The target is a HicB-like antitoxin domain-containing protein from a toxin-antitoxin system, with this sequence: MMKFTVILEEGEDGYIIAHVPALKGCHTQGKTRDEALKNAKEAIEAYIGSLKKHNEPVPEDVNAVVIDA

The starting binder is an antibody Fv, with these heavy-chain and light-chain variable domains: VH: QVQLVESGGGVVRPGRSLRLSCAASGFTFSDYTMNWVRQAPGKGLEWVAYISYDSNQKYYRDSVKGRFTISRDDSKNTLYLQMNSLRTEDTAVYYCARDDYEEDGLLEILLGMEVWGLGTTVTVSS VL: DIVMTQSPLSLSVTPGEPASISCRSSQSLVYGKNVKLLDWYLQKPGHSPQLLIYLGSNRASGVPDRFSGSGSGTEYTLKISRVEAEDVGVYYCMQRYQTPYTFGQGTKLEIK

Predicted complex (target, then binder):
């Protein structure tokens, strides 16, 4: 089963952003931590579904946030 | 109880090899990215390498690239560091450390390195 | 490599008084808008390192609330509001923005 690293970002207003470094442009948000994570699971599944539909490889997960160096 | 125990350190001459082991217990080892961090006598901490939970990503500090190889055997719950062509500047206590994640299905929510071993000492001297 | 510079390198504090340790990076450690890929560790004498703060300001499990992390960009601070005898050791910042991960030189905290 494929796993993806998520980095949570918390704003001062309590809004939560979930970043998925392995998937370019994939981040989600919610009013709560649980909502942001639920949205992240759905976004990852949709992202991977799109890659497979277009015969594109699924990126490997990354543990470090290695920004395109 | 979550535990990491390093072994395999010793005293060797420059140019020789050692293999370090890190035995894990009390958690599902195959779920975690693992690190080696070293500390020379009287000096600070220095990250050496990591290996992702699936072994697909391995990264090293520049000074050990080509000489050190990180690996894991999930069936034995063991992390390894093969150290070839050892130099005097490799003398240090070597710690293994677990990247901690909060698991949520397919998500691994990043924390820090919360679980460390006690270290094993490598001395490289002429 | 990202260079991490701590100051001071040594600190002697009267019990009950505050302490502050700075960490500066050679480039920004911010990912996205506000994710700070900077952790703090304490190594007590004779022990392995232990995580204090992750992602800039989050306390690790079991870490007392007298420890706090702050900062952004290239400058980060660890504060101890009331130093206790158990806080003695060497404090390290570490960036995990990019490999190789790098630590600061360490700040030794002692009790007067």
């Amino acid at each position: 089963m494929m796993k993806f690293t998520v980095i949570l970002e918390e704003g001062e207003d309590g809004y939560i952003i979930a970043h998925v470094p392995a998937l370019k442009g994939c981040h989600t948000q919610g009013k709560t931590r649980d909502e942001a994570l639920k949205n992240a699971k759905e976004a990852i599944e949709a992202y991977i579904g799109s890659l497979k539909k277009h015969n594109e490889p699924v990126p490997e997960d990354v543990n470090a946030v290695v920004i395109d160096a | 109880q979550v535990q990491l125990v390093e072994s395999g350190g010793g005293v060797v001459r420059p140019g020789r090899s050692l293999r370090l082991s890190c035995a894990a217990s009390g958690f599902t080892f195959s779920d975690y990215t693992m690190n080696w961090v070293r500390q020379a006598p009287g000096k600070g901490l220095e990250w050496v390498a990591y290996i992702s939970y699936d072994s697909n990503q391995k990264y090293y500090r520049d000074s050990v690239k080509g000489r050190f190889t990180i690996s894991r055997d999930d069936s034995k719950n063991t992390l390894y560091l093969q150290m070839n062509s050892l130099r005097t500047e490799d003398t240090a206590v070597y710690y293994c450390a677990r990247d901690d994640y909060e698991e949520d299905g397919l998500l691994e929510i990043l924390l820090g390195m919360e679980v460390w071993g006690l270290g094993t000492t490598v001395t490289v001297s002429s | 490599d990202i260079v991490m510079t701590q100051s001071p390198l040594s600190l002697s504090v009267t019990p009950g008084e505050p302490a502050s340790i700075s960490c500066r990076s050679s480039q920004s450690l911010v990912y996205g808008k506000n994710v700070k890929l900077l952790d703090w560790y304490l190594q007590k004498p004779g022990h392995s390192p232990q995580l204090l703060i992750y992602l800039g300001s989050n306390r690790a499990s079991g870490v007392p609330d007298r420890f706090s992390g702050s900062g952004s960009g290239t400058e980060y601070t660890l504060k101890i509001s009331r130093v206790e005898a158990e806080d003695v050791g060497v404090y390290y910042c570490m960036q995990r923005y990019q490999t190789p991960y790098t630590f600061g030189q360490g700040t030794k905290l002692e009790i007067k």

The site centres on a target strand running from Phe4 to Glu10. The heavy-chain CDR-H3 loop pairs with it through backbone hydrogen bonds and also reaches a target helix bearing Arg33, Leu37, Lys41 and Ile44. The light chain covers target Ile7, Glu9, His19, Val65 and Ile67. Residues are numbered sequentially along each chain, without an antibody numbering scheme.

All structures and effects described here come from computation, and none from experiment. Each step is compared with the parent, the best design up to that point.

Step 1 combines heavy-chain Y101D and I109G, and predicted affinity falls. In the parent, Ile109 rests against target Leu8 and Leu37, while Tyr101 only grazes target Thr5 and Asn63. The variant cannot be placed reliably on the target, so its contacts are unknown. Removing a hydrophobic side chain that touches both strand and helix is a plausible cost, but the two substitutions cannot be judged separately.

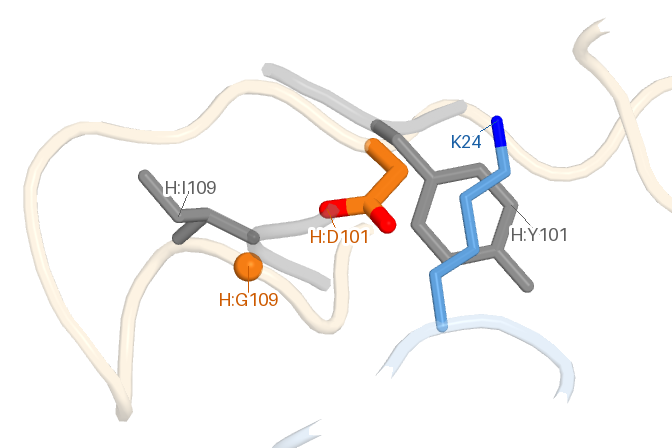
Heavy-chain Y101D and I109G are shown with target Lys24, the parent laid onto the variant's pose, with old side chains gray, new ones orange and target residues blue. These views use one predicted model apiece and draw its polar contacts as dashes; the discussion ignores those that don't recur across predictions.

Step 2, heavy-chain L107F, is expected to hurt. Leu107 sits among target Val6, Leu37 and Lys41, where strand meets helix. The phenylalanine variant gives no dependable model, but a space that suits leucine may be too tight for a rigid ring.

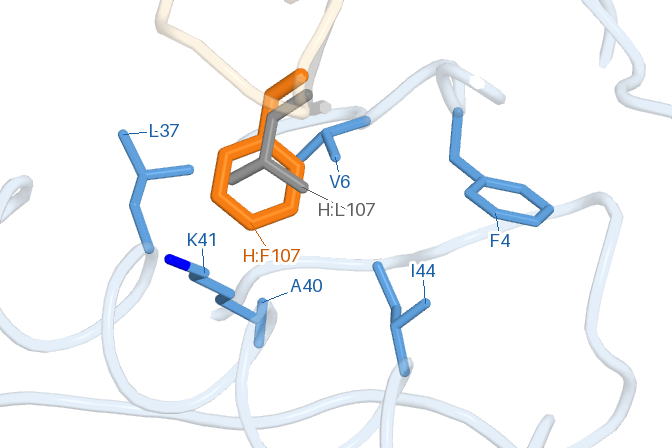
Heavy-chain L107F is shown with target Phe4, Val6, Leu37, Ala40, Lys41 and Ile44.

In step 3, light-chain Y31N brings a predicted loss. This CDR-L1 tyrosine lies against target Val65. Asparagine is shorter and more polar, and probably cannot cover that nonpolar surface as the ring does, although the new binding geometry is uncertain.

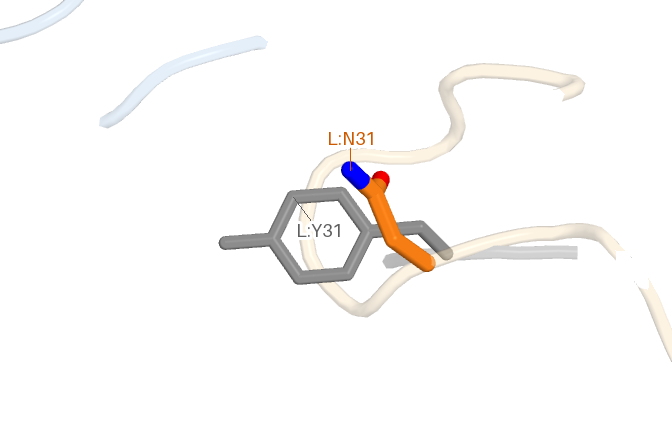
Light-chain Y31N is shown with the parent laid onto the variant's pose and no target residue near enough to draw.

Step 4 makes the heavy-chain substitution Y50R, which is predicted to be harmful. Tyr50, in CDR-H2, only brushes target Asn63 and Ala64, and the arginine variant has no trustworthy placement. These contacts do not explain the loss.

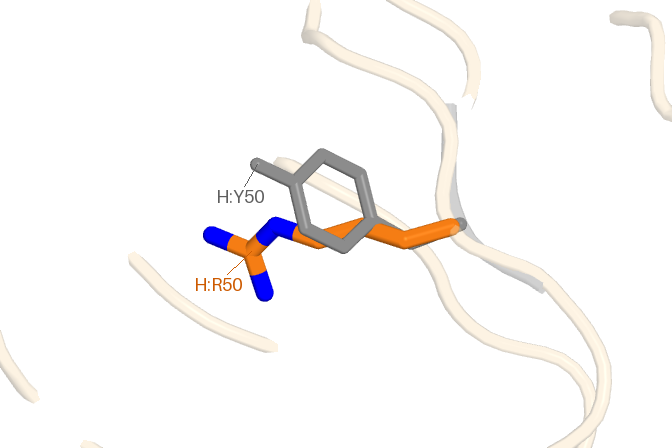
Heavy-chain Y50R is shown with the parent superposed on the variant's pose and no target residue within drawing range.

With heavy-chain L106G in step 5, predicted affinity stays about the same, and the parent is retained. Leu106 touches target Ile44 and forms a backbone hydrogen bond with target Phe4. Glycine keeps the hydrogen bond but gives up the packing, and a salt bridge from heavy-chain Glu103 to target Lys3 also disappears. Neither the leucine side chain nor that bridge appears to contribute much.

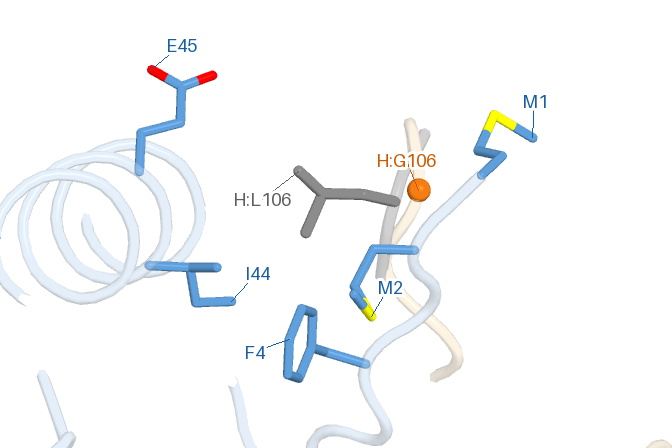
Heavy-chain L106G is shown with target Met1, Met2, Phe4, Ile44 and Glu45.

Step 6 introduces heavy-chain D104G, a predicted loss. Asp104 forms a salt bridge with Lys41 on the target helix, which glycine cannot do. The variant complex is too uncertain to inspect, but the missing charge pair is a likely cause, perhaps together with a more flexible loop.

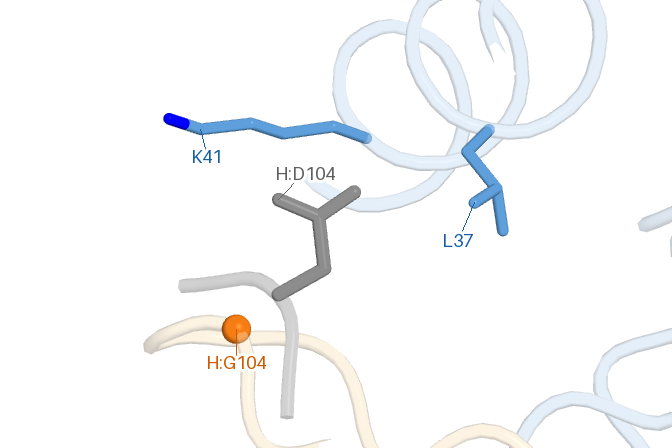
Heavy-chain D104G is shown with target Leu37 and Lys41.

Step 7 pairs heavy-chain L107I with light-chain Y97F, and together they are expected to hurt. In the parent, Leu107 contacts target Val6, Leu37 and Lys41, and Tyr97 of CDR-L3 contacts target Ile67. Both substitutions are conservative: one moves a branch closer to the backbone, and the other removes a hydroxyl. With no reliable structure and neither tested alone, either could be responsible.

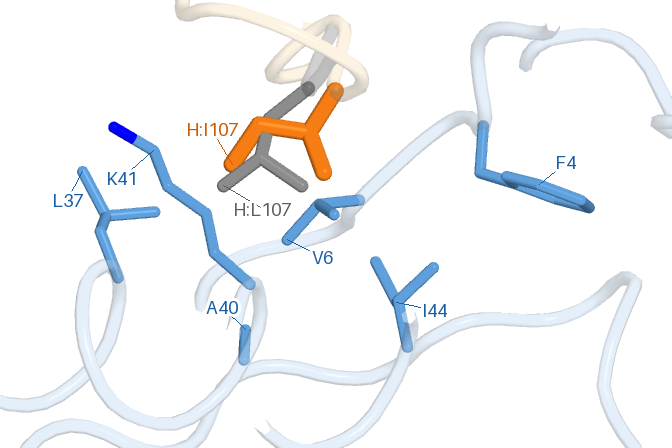
Heavy-chain L107I is shown with target Phe4, Val6, Leu37, Ala40, Lys41 and Ile44.

Light-chain V35K, in step 8, lowers predicted affinity. Val35 of CDR-L1 fits against target Ile7 and His19. A lysine could in principle pair with nearby target Glu9, but no convincing arrangement emerges for this variant. A long, charged side chain may be hard to accommodate so close to the strand.

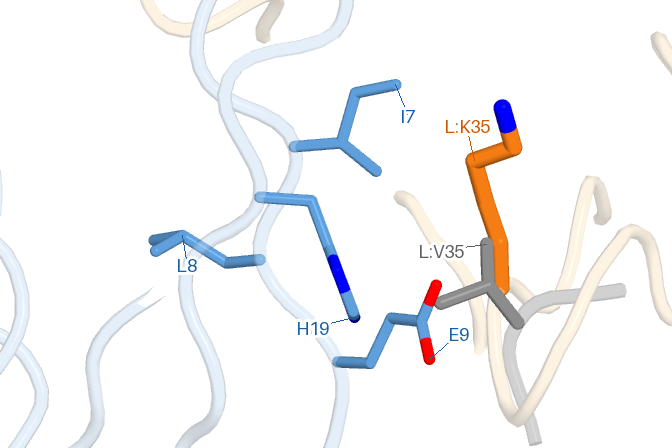
Light-chain V35K is shown with target Ile7, Leu8, Glu9 and His19.

Step 9, heavy-chain L110N, is predicted to be harmful. Leu110 bonds through its backbone to target Val6 and lays its side chain on target Ile7. Asparagine could still offer the backbone bond, but its amide is a poor partner for isoleucine. Lost hydrophobic contact is the likely explanation, though the variant's placement is unresolved.

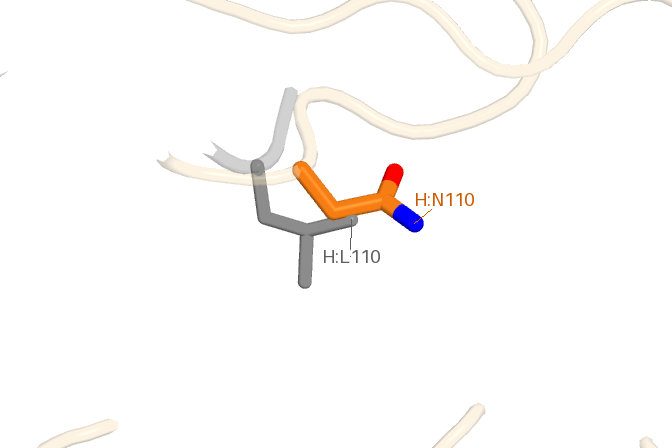
Heavy-chain L110N is shown with the parent laid onto the variant's pose and no target residue close enough to appear.

Step 10 introduces heavy-chain E108R, and predicted affinity rises sharply. Glu108 lies along target Lys3 and makes backbone hydrogen bonds to target Phe4 and Val6, but it holds its negative charge near target Asp61. Arginine preserves the packing and the hydrogen bonds while reversing that charge. Relief of repulsion probably contributes, and the positive charge may suit the neighbourhood, although no salt bridge is seen. Elsewhere, heavy-chain Tyr59 replaces light-chain Tyr97 against target Ile67. This variant becomes the parent.

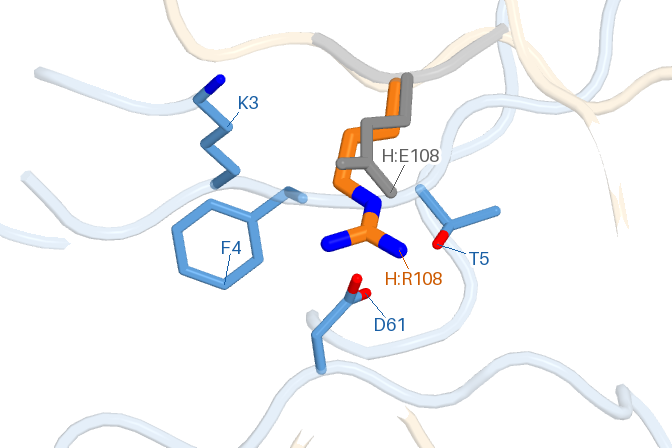
Heavy-chain E108R is shown with target Lys3, Phe4, Thr5 and Asp61.

In step 11, heavy-chain R108T produces a large predicted loss. Arg108 runs alongside target Lys3 while its backbone pairs with the strand, and the threonine variant cannot be modelled with confidence. Threonine is neutral, so simply avoiding a negative charge near target Asp61 seems insufficient. The length of arginine, its positive charge or both probably matter, and it stays.

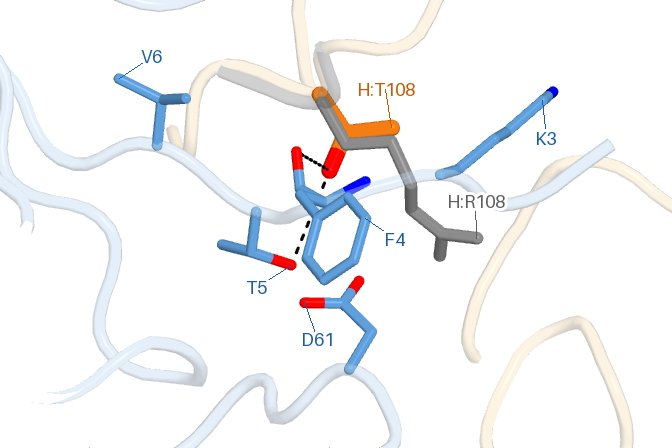
Heavy-chain R108T is shown with target Lys3, Phe4, Thr5, Val6 and Asp61.

Step 12 combines heavy-chain T33S with light-chain V35A, and the pair is expected to help. In this parent, Thr33 of CDR-H1 leans on target Asn63, whereas serine makes a hydrogen bond to it. Val35 touches target Ile7, Glu9 and His19; alanine keeps only the Glu9 contact but adds a backbone hydrogen bond to that residue. Heavy-chain Gln57 also gains a hydrogen bond to the backbone of target Asp61, while light-chain Asn34 loses its packing against target Glu9. The smaller side chains may let polar groups approach more closely, but neither substitution can be credited alone. Both pass into the new parent.

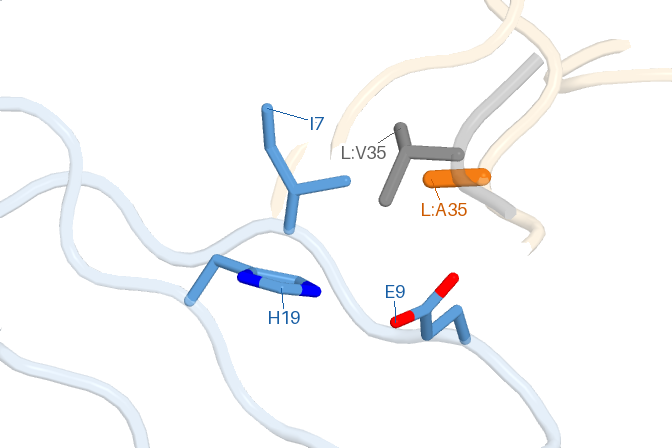
Light-chain V35A is shown with target Ile7, Glu9 and His19.

Step 13 makes two reversions, heavy-chain R108E and light-chain A35V, and predicted affinity falls steeply. Glu108 keeps the strand pairing but again places a negative charge beside target Asp61. Val35 regains target Ile7 and His19 and loses the backbone bond to Glu9. Light-chain Asn34 recovers its packing, and the bond from heavy-chain Gln57 is lost. Step 10 suggests that position 108 accounts for much of the drop, though the share due to valine is unknown.

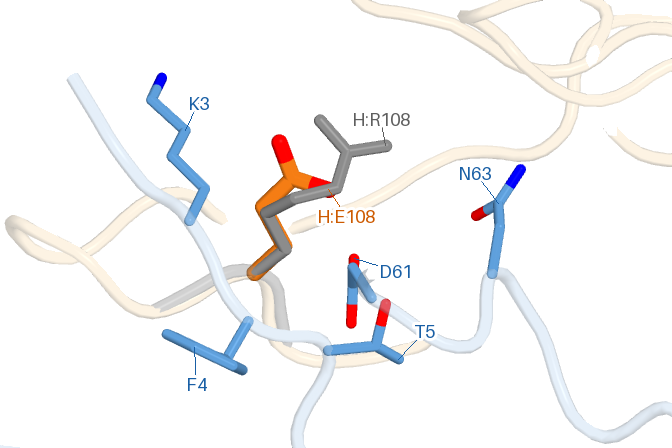
Heavy-chain R108E is shown with target Lys3, Phe4, Thr5, Asp61 and Asn63.

Light-chain A35E, in step 14, is expected to hurt badly. Ala35 sits directly against target Glu9, with a backbone hydrogen bond between them. The variant yields no credible complex, but glutamate would presumably bring both bulk and a like charge to that spot. Since lysine also fares poorly here, size may matter as well as charge.

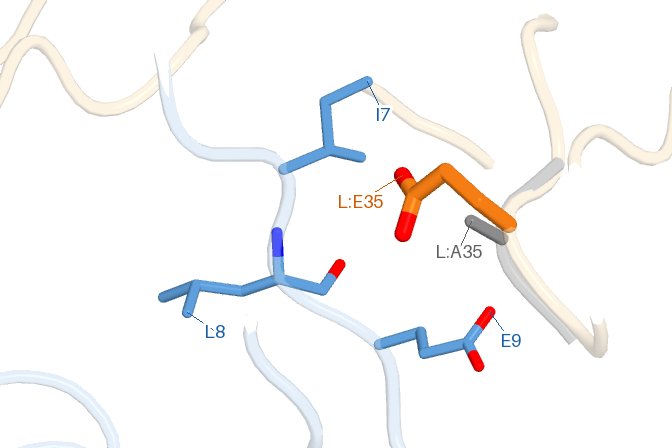
Light-chain A35E is shown with target Ile7, Leu8 and Glu9.

Step 15, heavy-chain L106F, gives a predicted gain. The leucine side chain reaches only target Ile44. Phenylalanine keeps that contact and the backbone bond to target Phe4, and extends to target Met1, Lys41 and Glu45. This agrees with step 5: leucine seems to cover too little of the surface to be missed, whereas a broad ring can also lie against methionine and the nonpolar stems of the charged residues. The substitution is kept.

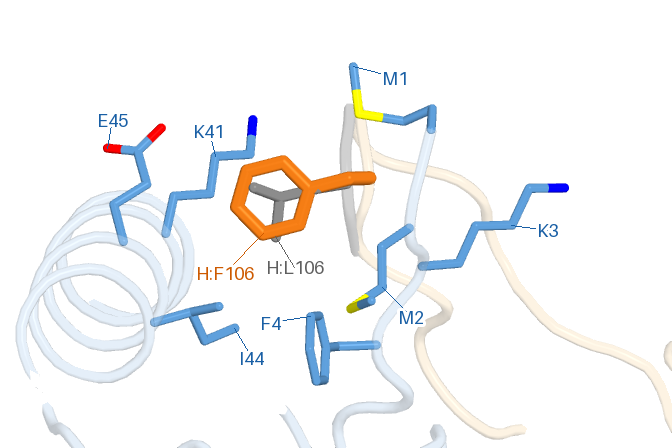
Heavy-chain L106F is shown with target Met1, Met2, Lys3, Phe4, Lys41, Ile44 and Glu45.

The best design of the series carries heavy-chain T33S, L106F and E108R with light-chain V35A. Its interface is modelled with confidence, and its predicted affinity is far above that of the starting binder.

Its sequence is: VH: QVQLVESGGGVVRPGRSLRLSCAASGFTFSDYSMNWVRQAPGKGLEWVAYISYDSNQKYYRDSVKGRFTISRDDSKNTLYLQMNSLRTEDTAVYYCARDDYEEDGFLRILLGMEVWGLGTTVTVSS VL: DIVMTQSPLSLSVTPGEPASISCRSSQSLVYGKNAKLLDWYLQKPGHSPQLLIYLGSNRASGVPDRFSGSGSGTEYTLKISRVEAEDVGVYYCMQRYQTPYTFGQGTKLEIK

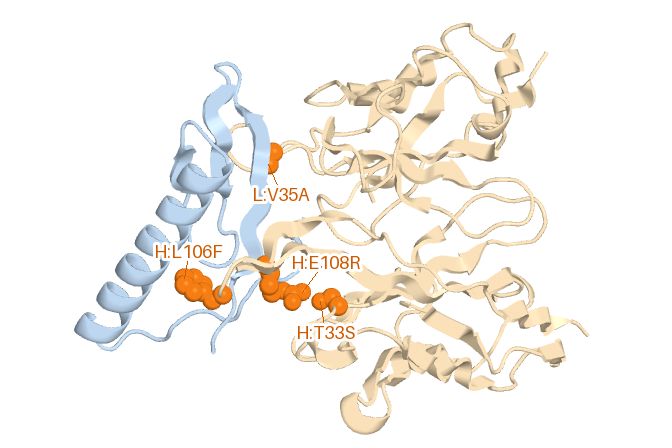
The whole final complex is shown with the target pale blue, the binder pale orange and the side chains that differ from the start as orange spheres.

Against this target, the predictions favor a CDR-H3 that pairs with the target strand, using the backbones of heavy-chain residues 106, 108 and 110 to bond to target Phe4 and Val6. Along this heavy-chain stretch they prefer an aromatic ring at 106, leucine at 107 between strand and helix, and arginine at 108, the largest predicted gain from a single substitution. They also favor keeping hydrophobic Ile109 and Leu110 against target Ile7, Leu8 and Leu37, and acidic Asp104 opposite target Lys41. Heavy-chain Glu102 forms a further salt bridge with target Arg33, though its importance is untested.

Around this core, the predictions favor tyrosine at light-chain 31, which in the final model covers target Ile7, His19, Pro21, Val65 and Ile67, and at heavy-chain 50, which there hydrogen bonds to target Asn63. Small residues at heavy-chain 33 and light-chain 35 are favored as a pair, bonding to target Asn63 and Glu9 respectively. The features to avoid are an acidic or short side chain at heavy-chain 108, a long charged one at light-chain 35, extra bulk at heavy-chain 107, and small polar replacements for the residues that cover the target's nonpolar surface.